Substitutions in a minibinder against an Archaeoglobi cysteine hydrolase

The target was a cysteine hydrolase from Archaeoglobi, or possibly one domain of it: MEALLVIDMQKDFLNPGGKLFGGERLRKIIPSVREVVDFSRDLMPVIFTQDWHRKDDEEFSIWPPHCIENTEGSEIIDELQPSEEDIFIKKRRYSAFFSTDLDLVLRERNIRKIWVCGILTNICVLHTIADARSLNYEVTLLKDCTEALNDNDYEYAIHHITSVLGADVITLETFRTLREEDVE

The starting binder was a 69-residue miniprotein: MSEARKERIFEAIYRDVAGNPSPLNSAERRRPSVRRLLRYAFPGRDPESIWEEFLAWMRERGLDDLLKD

Predicted starting complex, target first:
Amino acid sequence: MEALLVIDMQKDFLNPGGKLFGGERLRKIIPSVREVVDFSRDLMPVIFTQDWHRKDDEEFSIWPPHCIENTEGSEIIDELQPSEEDIFIKKRRYSAFFSTDLDLVLRERNIRKIWVCGILTNICVLHTIADARSLNYEVTLLKDCTEALNDNDYEYAIHHITSVLGADVITLETFRTLREEDVE
Amino acid sequence: MSEARKERIFEAIYRDVAGNPSPLNSAERRRPSVRRLLRYAFPGRDPESIWEEFLAWMRERGLDDLLKD
Repeated sequence: MEALLVIDMQKDFLNPGGKLFGGERLRKIIPSVREVVDFSRDLMPVIFTQDWHRKDDEEFSIWPPHCIENTEGSEIIDELQPSEEDIFIKKRRYSAFFSTDLDLVLRERNIRKIWVCGILTNICVLHTIADARSLNYEVTLLKDCTEALNDNDYEYAIHHITSVLGADVITLETFRTLREEDVE
Repeated sequence: MSEARKERIFEAIYRDVAGNPSPLNSAERRRPSVRRLLRYAFPGRDPESIWEEFLAWMRERGLDDLLKD
């Protein structure tokens, strides 16, 4: 049993005018993430994570207010066309496992393998993969479906994820090649 | 599965594993990664059988150093 985990593809990060807008660099992955989401819906559950902060979240001592619960900025971007049948995990910290029911959701579905995409490679993606690996999930990161704010942070995260955390890293092209015959 | 489809999968796996730039990426780390990717791609196949086919494919192309120290 497998799932696709789509990390924090939200309007405050990805839409111009968003509270923590990551610029054109971050927007460049949107088509790839859309492609992997569309491809995966016929194969496995799609799980979106969302930063989902209270207005008084202590995290705002180090980040400007963003992704405040029940605001437009906290919504998944329209380009990904989230569906009622998708799973949504709301989180207040970097890891999608931290103080959420993500582990329960995966375990109750007998999911032991997660494919990961989303943002930022060196923050929520990295921290989520670290927890997943500590929980003994098999993890594969789709390296062209994730992005950081600069090359140094991206490259560090990729190296740490593969060499330290023991996750696999592949391209979207390889993912499609491995899974095409399962989309029947 | 056609032989051409299988070879495309082998090429994709080889390319992505060989392209990982980590300085800590050893044969001991690459081997289990390749075996997982083969299992995902060929879920109905015997894991050892598909592994041996991948090794043979690499030997035929001079690529088998990827999985050796």

Every structure and outcome here was computed, and none was measured.

The first step changed the binder's arginine 5 to valine and arginine 39 to tyrosine, and scored below the starting design, which remained the running best. Arg5, in helix 1, had formed a salt bridge with the target's Glu181 and a hydrogen bond to its Thr177 backbone. Short, nonpolar valine could make neither and only grazed Glu180. In helix 2, Tyr39 found nothing to replace the old salt bridge to the target's Glu138. Either loss could have mattered.

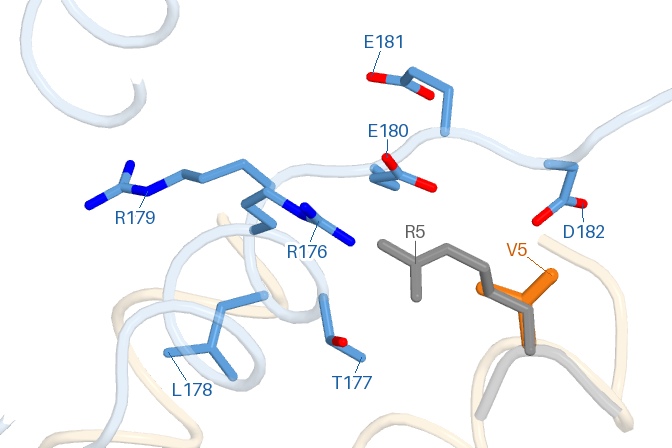
Arginine 5 to valine near target Thr177, Glu180 and Glu181, with the old side chain gray, the new one orange and target residues blue. Throughout, dashed lines are the polar contacts of just the one model drawn; the text counts only contacts that most of the models share.

Changing arginine 36 to asparagine and leucine 37 to isoleucine, both in helix 2, scored level with the running best and was not kept. Asn36 gave up a salt bridge to the target's Asp168, while Ile37 packed against Asp168 and Leu178 instead of Ile170. New hydrogen bonds from the binder's Ser2 to target Asp182 may have offset the loss.

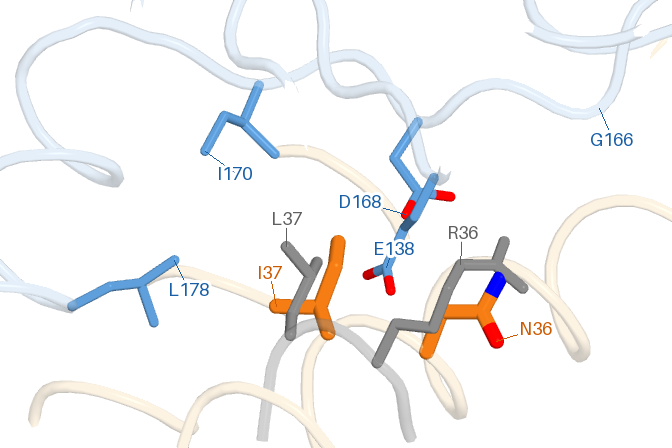
Arginine 36 to asparagine and leucine 37 to isoleucine, with target Asp168, Ile170 and Leu178.

With arginine 5 changed to asparagine and aspartate 16 to phenylalanine, the design scored far below the running best. No reliable bound arrangement emerged. Asp16, in helix 1, had packed against the target's Ile170 and hydrogen-bonded to Thr171 and Thr174. A phenyl ring cannot supply those bonds, a plausible cause, although Arg5 was removed too.

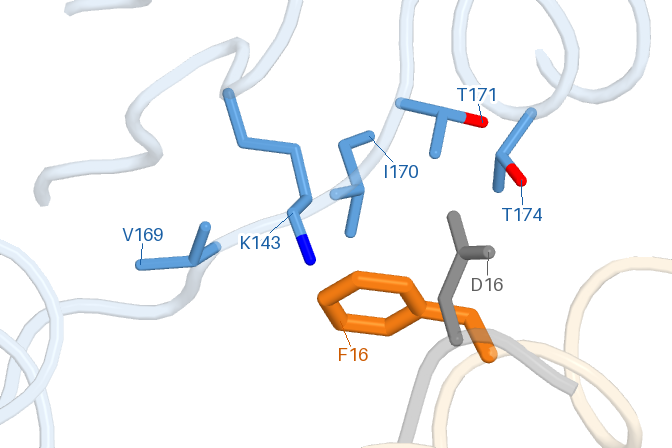
Aspartate 16 to phenylalanine beside target Ile170, Thr171 and Thr174.

The next step, isoleucine 9 to leucine with alanine 41 to methionine, also scored far below the running best. Ile9 in helix 1 had brushed the target's Thr177 and Leu178, and Ala41 in helix 2 had rested against Leu178. Methionine may have crowded a space suited to a methyl group, but the complex was too uncertain to show this or to clear Leu9.

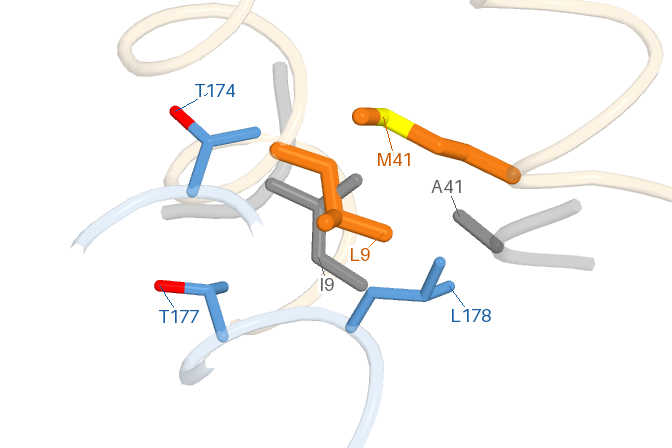
Isoleucine 9 to leucine and alanine 41 to methionine around target Thr177 and Leu178.

Serine 22 to tyrosine, together with serine 33 to leucine, scored below the running best. Ser22, in the loop after helix 1, had packed against the target's His159 and hydrogen-bonded to Ser163, whereas tyrosine only skimmed Thr162 and Val169. In helix 2, Leu33 replaced a hydrogen bond to the target's Asp168 with nonpolar packing, usually a poor exchange beside a carboxylate.

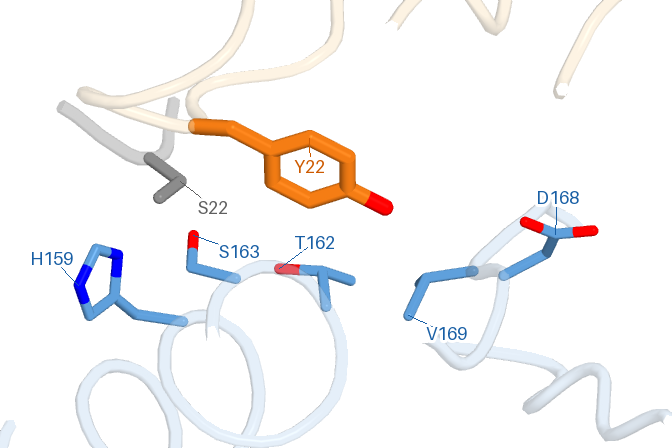
Serine 22 to tyrosine near target His159, Thr162 and Ser163.

Substituting aspartate 16 to tyrosine and arginine 39 to glutamine gave a design that scored below the running best. Tyr16 kept the packing on target Ile170, but hydrogen-bonded to Asp168 and the Val169 backbone instead of Thr171 and Thr174. The binder's neighboring Arg15 lost its salt bridge to target Glu173, and Gln39 made no lasting contact. The ring's new bonds apparently did not repay these losses.

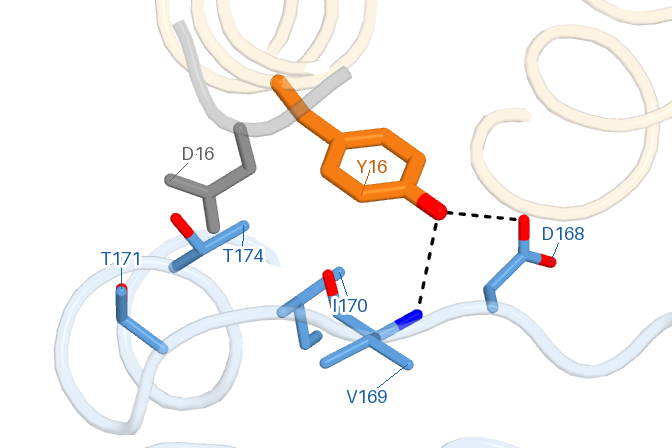
Aspartate 16 to tyrosine among target Asp168, Val169, Ile170, Thr171 and Thr174.

Arginine 36 to leucine and leucine 67 to phenylalanine together scored below the running best. Leu36 lay against the target's Glu138 in place of the salt bridge to Asp168. Since Asn36 had been tolerated in another pairing, a hydrophobic group among acids may have been the greater problem. Position 67, in helix 4, had no persistent target contact either way, though it could have affected the binder's fold.

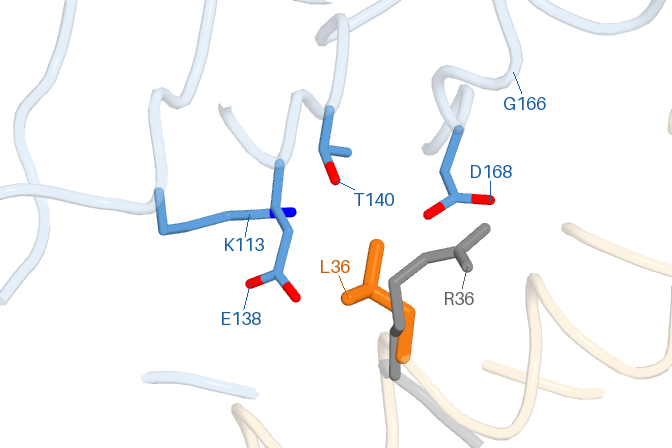
Arginine 36 to leucine near target Glu138 and Asp168.

A step combining aspartate 16 to asparagine with arginine 39 to methionine scored below the running best. Asn16 still packed on the target's Ile170, but bonded to the Val169 backbone instead of the threonines. Asparagine resembles aspartate in size yet turns an acceptor oxygen into a donor group, so the site may prefer a carboxylate. Met39 also lost the Glu138 salt bridge, leaving the cause shared or uncertain.

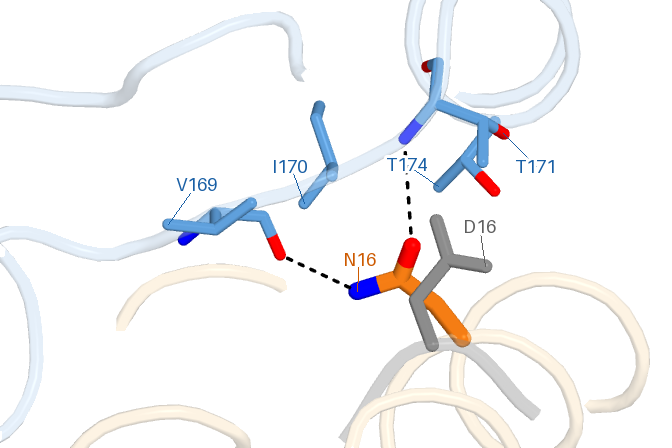
Aspartate 16 to asparagine with target Val169, Ile170, Thr171 and Thr174.

Serine 22 to tyrosine returned, now with serine 33 to alanine, and scored about even with the running best, which stayed in place. Tyr22 packed against the target's Thr162, and Ala33 lost the hydrogen bond to Asp168, barely reaching it. This design differed from the earlier Tyr22 variant only at position 33, so alanine suited that spot better than leucine. Small size seemed more important there than the hydroxyl.

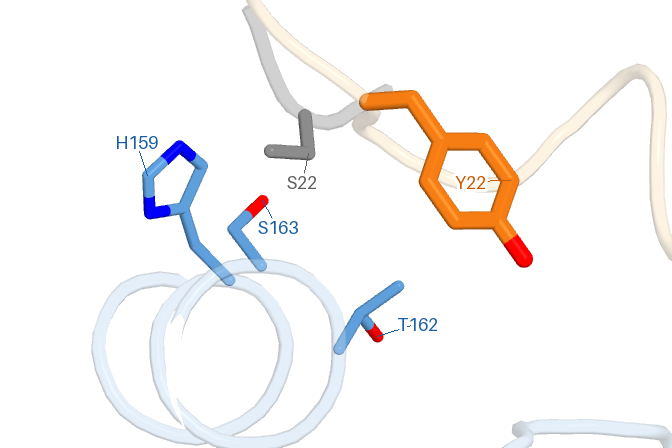
Serine 22 to tyrosine alongside target His159, Thr162 and Ser163.

Asparagine 25 to valine with arginine 39 to glutamate scored above the running best, and both substitutions were carried forward. Loop residue 25 went from grazing the target's Ser163 to grazing His159 and Thr162. Glu39 had no stable target contact, so the Glu138 salt bridge was evidently dispensable here. These local contacts did not explain the gain. It may have come from a shifted fit, in which the binder's Ser2 and Arg5 engaged target Asp182 and Arg5 bonded to the Glu180 backbone.

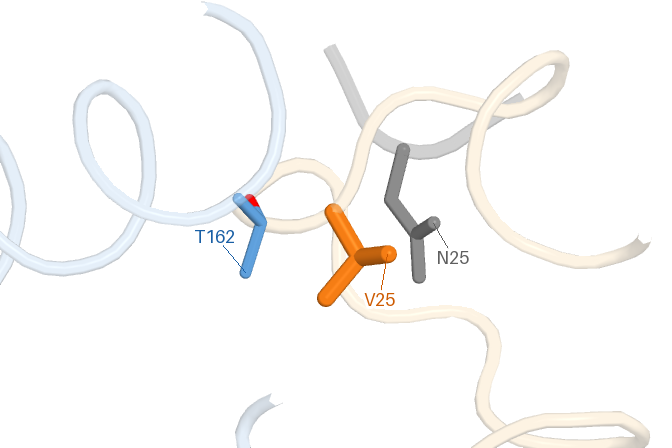
Asparagine 25 to valine near target Thr162, with the old binder laid onto the new pose.

On this new background, serine 33 to tyrosine and tyrosine 40 to lysine scored far below the running best. The prediction gave no trustworthy complex. Tyr40, in helix 2, had packed among the target's Glu2, Lys113, Trp115, Leu178 and Arg179, hydrogen-bonding to Glu2 and Arg179. Lysine lacks that broad aromatic face, while Tyr33 put bulk where small residues had fared better. Both were plausible causes.

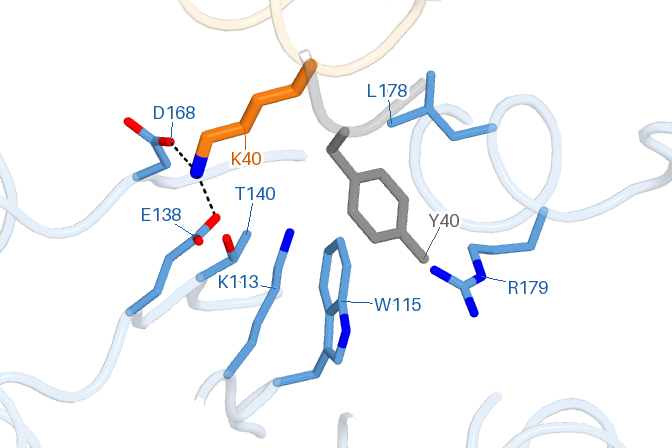
Tyrosine 40 to lysine near target Lys113, Trp115, Leu178 and Arg179.

Arginine 29 to threonine, paired with leucine 37 to glutamine, scored below the running best. From helix 2, Arg29 had packed against the target's Ser163 and hydrogen-bonded to its backbone, which the shorter threonine could scarcely reach. Gln37 gained a hydrogen bond to target Asp168 but gave up the packing on Ile170. Both reach and hydrophobic contact were lost, and their effects could not be separated.

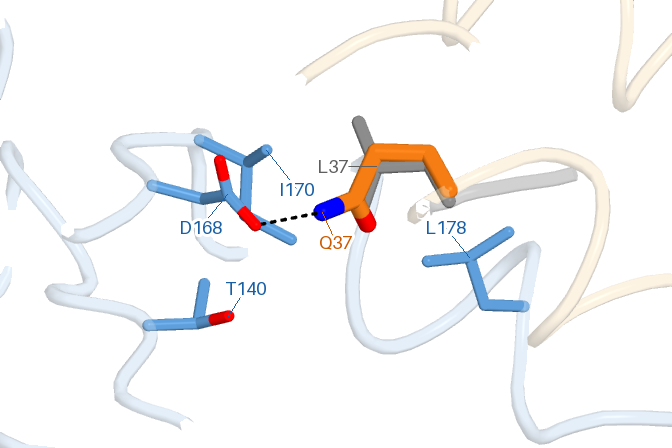
Leucine 37 to glutamine near target Asp168, Ile170 and Leu178.

In helix 1, arginine 5 to proline and arginine 8 to glutamine scored below the running best. Pro5 lost the hydrogen bonds to the target's Thr177 and Glu180 backbone and the packing on Asp182, and only brushed Glu184. Proline has no hydrogen-bond donor and can also distort a helix. Position 8 touched the target lightly before and after, making position 5 the likelier cause.

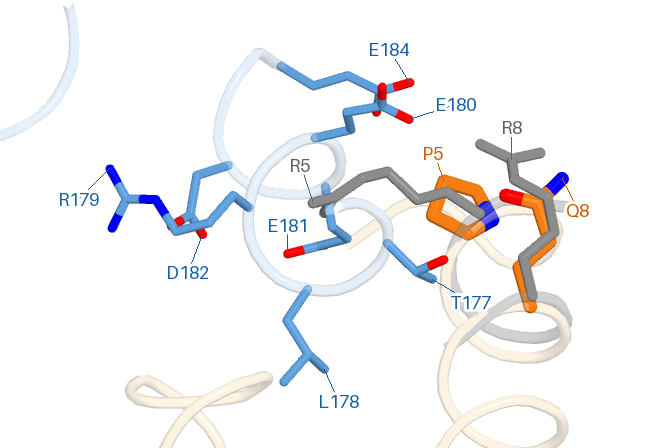
Arginine 5 to proline and arginine 8 to glutamine beside target Thr177, Glu180, Asp182 and Glu184.

Arginine 5 to lysine with arginine 8 to methionine scored above the running best and replaced it. Lys5, also long and positive, preserved the backbone bonds to the target's Thr177 and Glu180 and the packing on Asp182. Met8 merely grazed Thr177. Elsewhere the binder's Ile9 settled against target Leu178, and its Pro23 against Ile158 and His159. That added packing may explain the gain, but neither substitution could be credited alone.

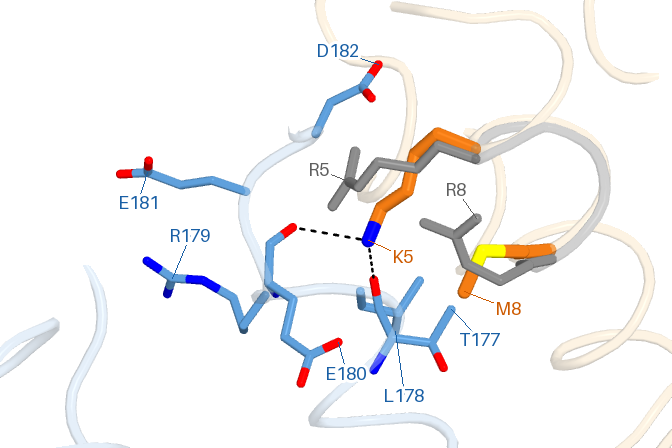
Arginine 5 to lysine and arginine 8 to methionine with target Thr177, Glu180 and Asp182.

Changing arginine 29 to asparagine and tyrosine 40 to lysine scored far below the running best. Asn29 lost hold of the target's Ser163, and the binder's nearby Pro23 came away from Ile158, His159 and Thr162. Lys40 still touched target Trp115 and formed salt bridges with Glu138 and Asp168, but left Glu2, Lys113, Leu178 and Arg179. The new charge pairs apparently could not make up for the lost aromatic packing and loop contacts.

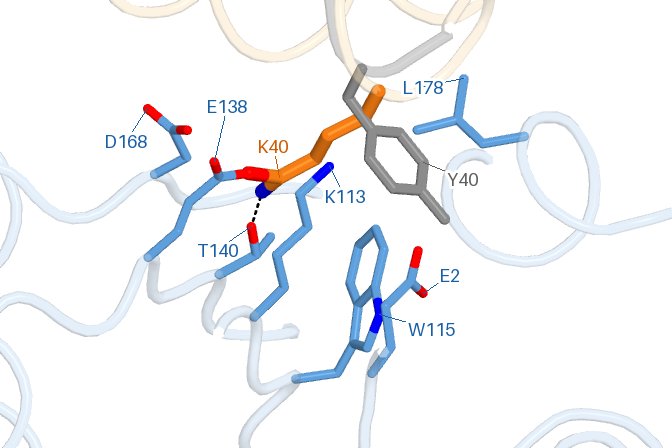
Tyrosine 40 to lysine among target Glu2, Trp115, Glu138, Asp168 and Leu178.

The best design overall carried Lys5, Met8, Val25 and Glu39, scored far above the start and had a confidently predicted interface: MSEAKKEMIFEAIYRDVAGNPSPLVSAERRRPSVRRLLEYAFPGRDPESIWEEFLAWMRERGLDDLLKD

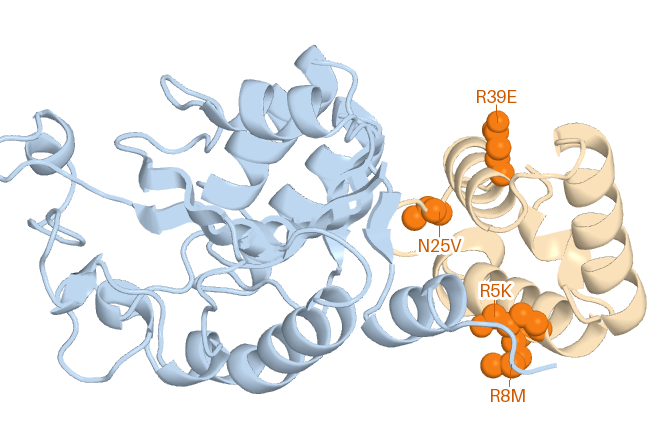
The whole final complex, with the target pale blue, the binder pale orange and the side chains that differ from the start as orange spheres.

Although all substitutions were tested in pairs, the predictions favor a recognizable pattern. In binder helix 1, they favor a long, positive residue at position 5 for the target backbone at Thr177 and Glu180, and aspartate at 16 for Thr171 and Thr174. Ile9 against target Leu178, Arg15 against Glu173, and the loop's Pro23 and Leu24 on the helix from Ile158 to Ser163 supported the modelled fit.

In binder helix 2, the predictions favor arginine at 29 to reach target Ser163, a small residue at 33 beside Asp168, a branched hydrophobic residue at 37 near Ile170, and tyrosine at 40 against Trp115 and Leu178. Position 36 did best staying polar, and position 39 needed no salt bridge. The predictions argue against replacing Asp16, shortening residues 5 or 29, adding bulk at 33 or, less certainly, 41, and trading the Tyr40 ring for a charge.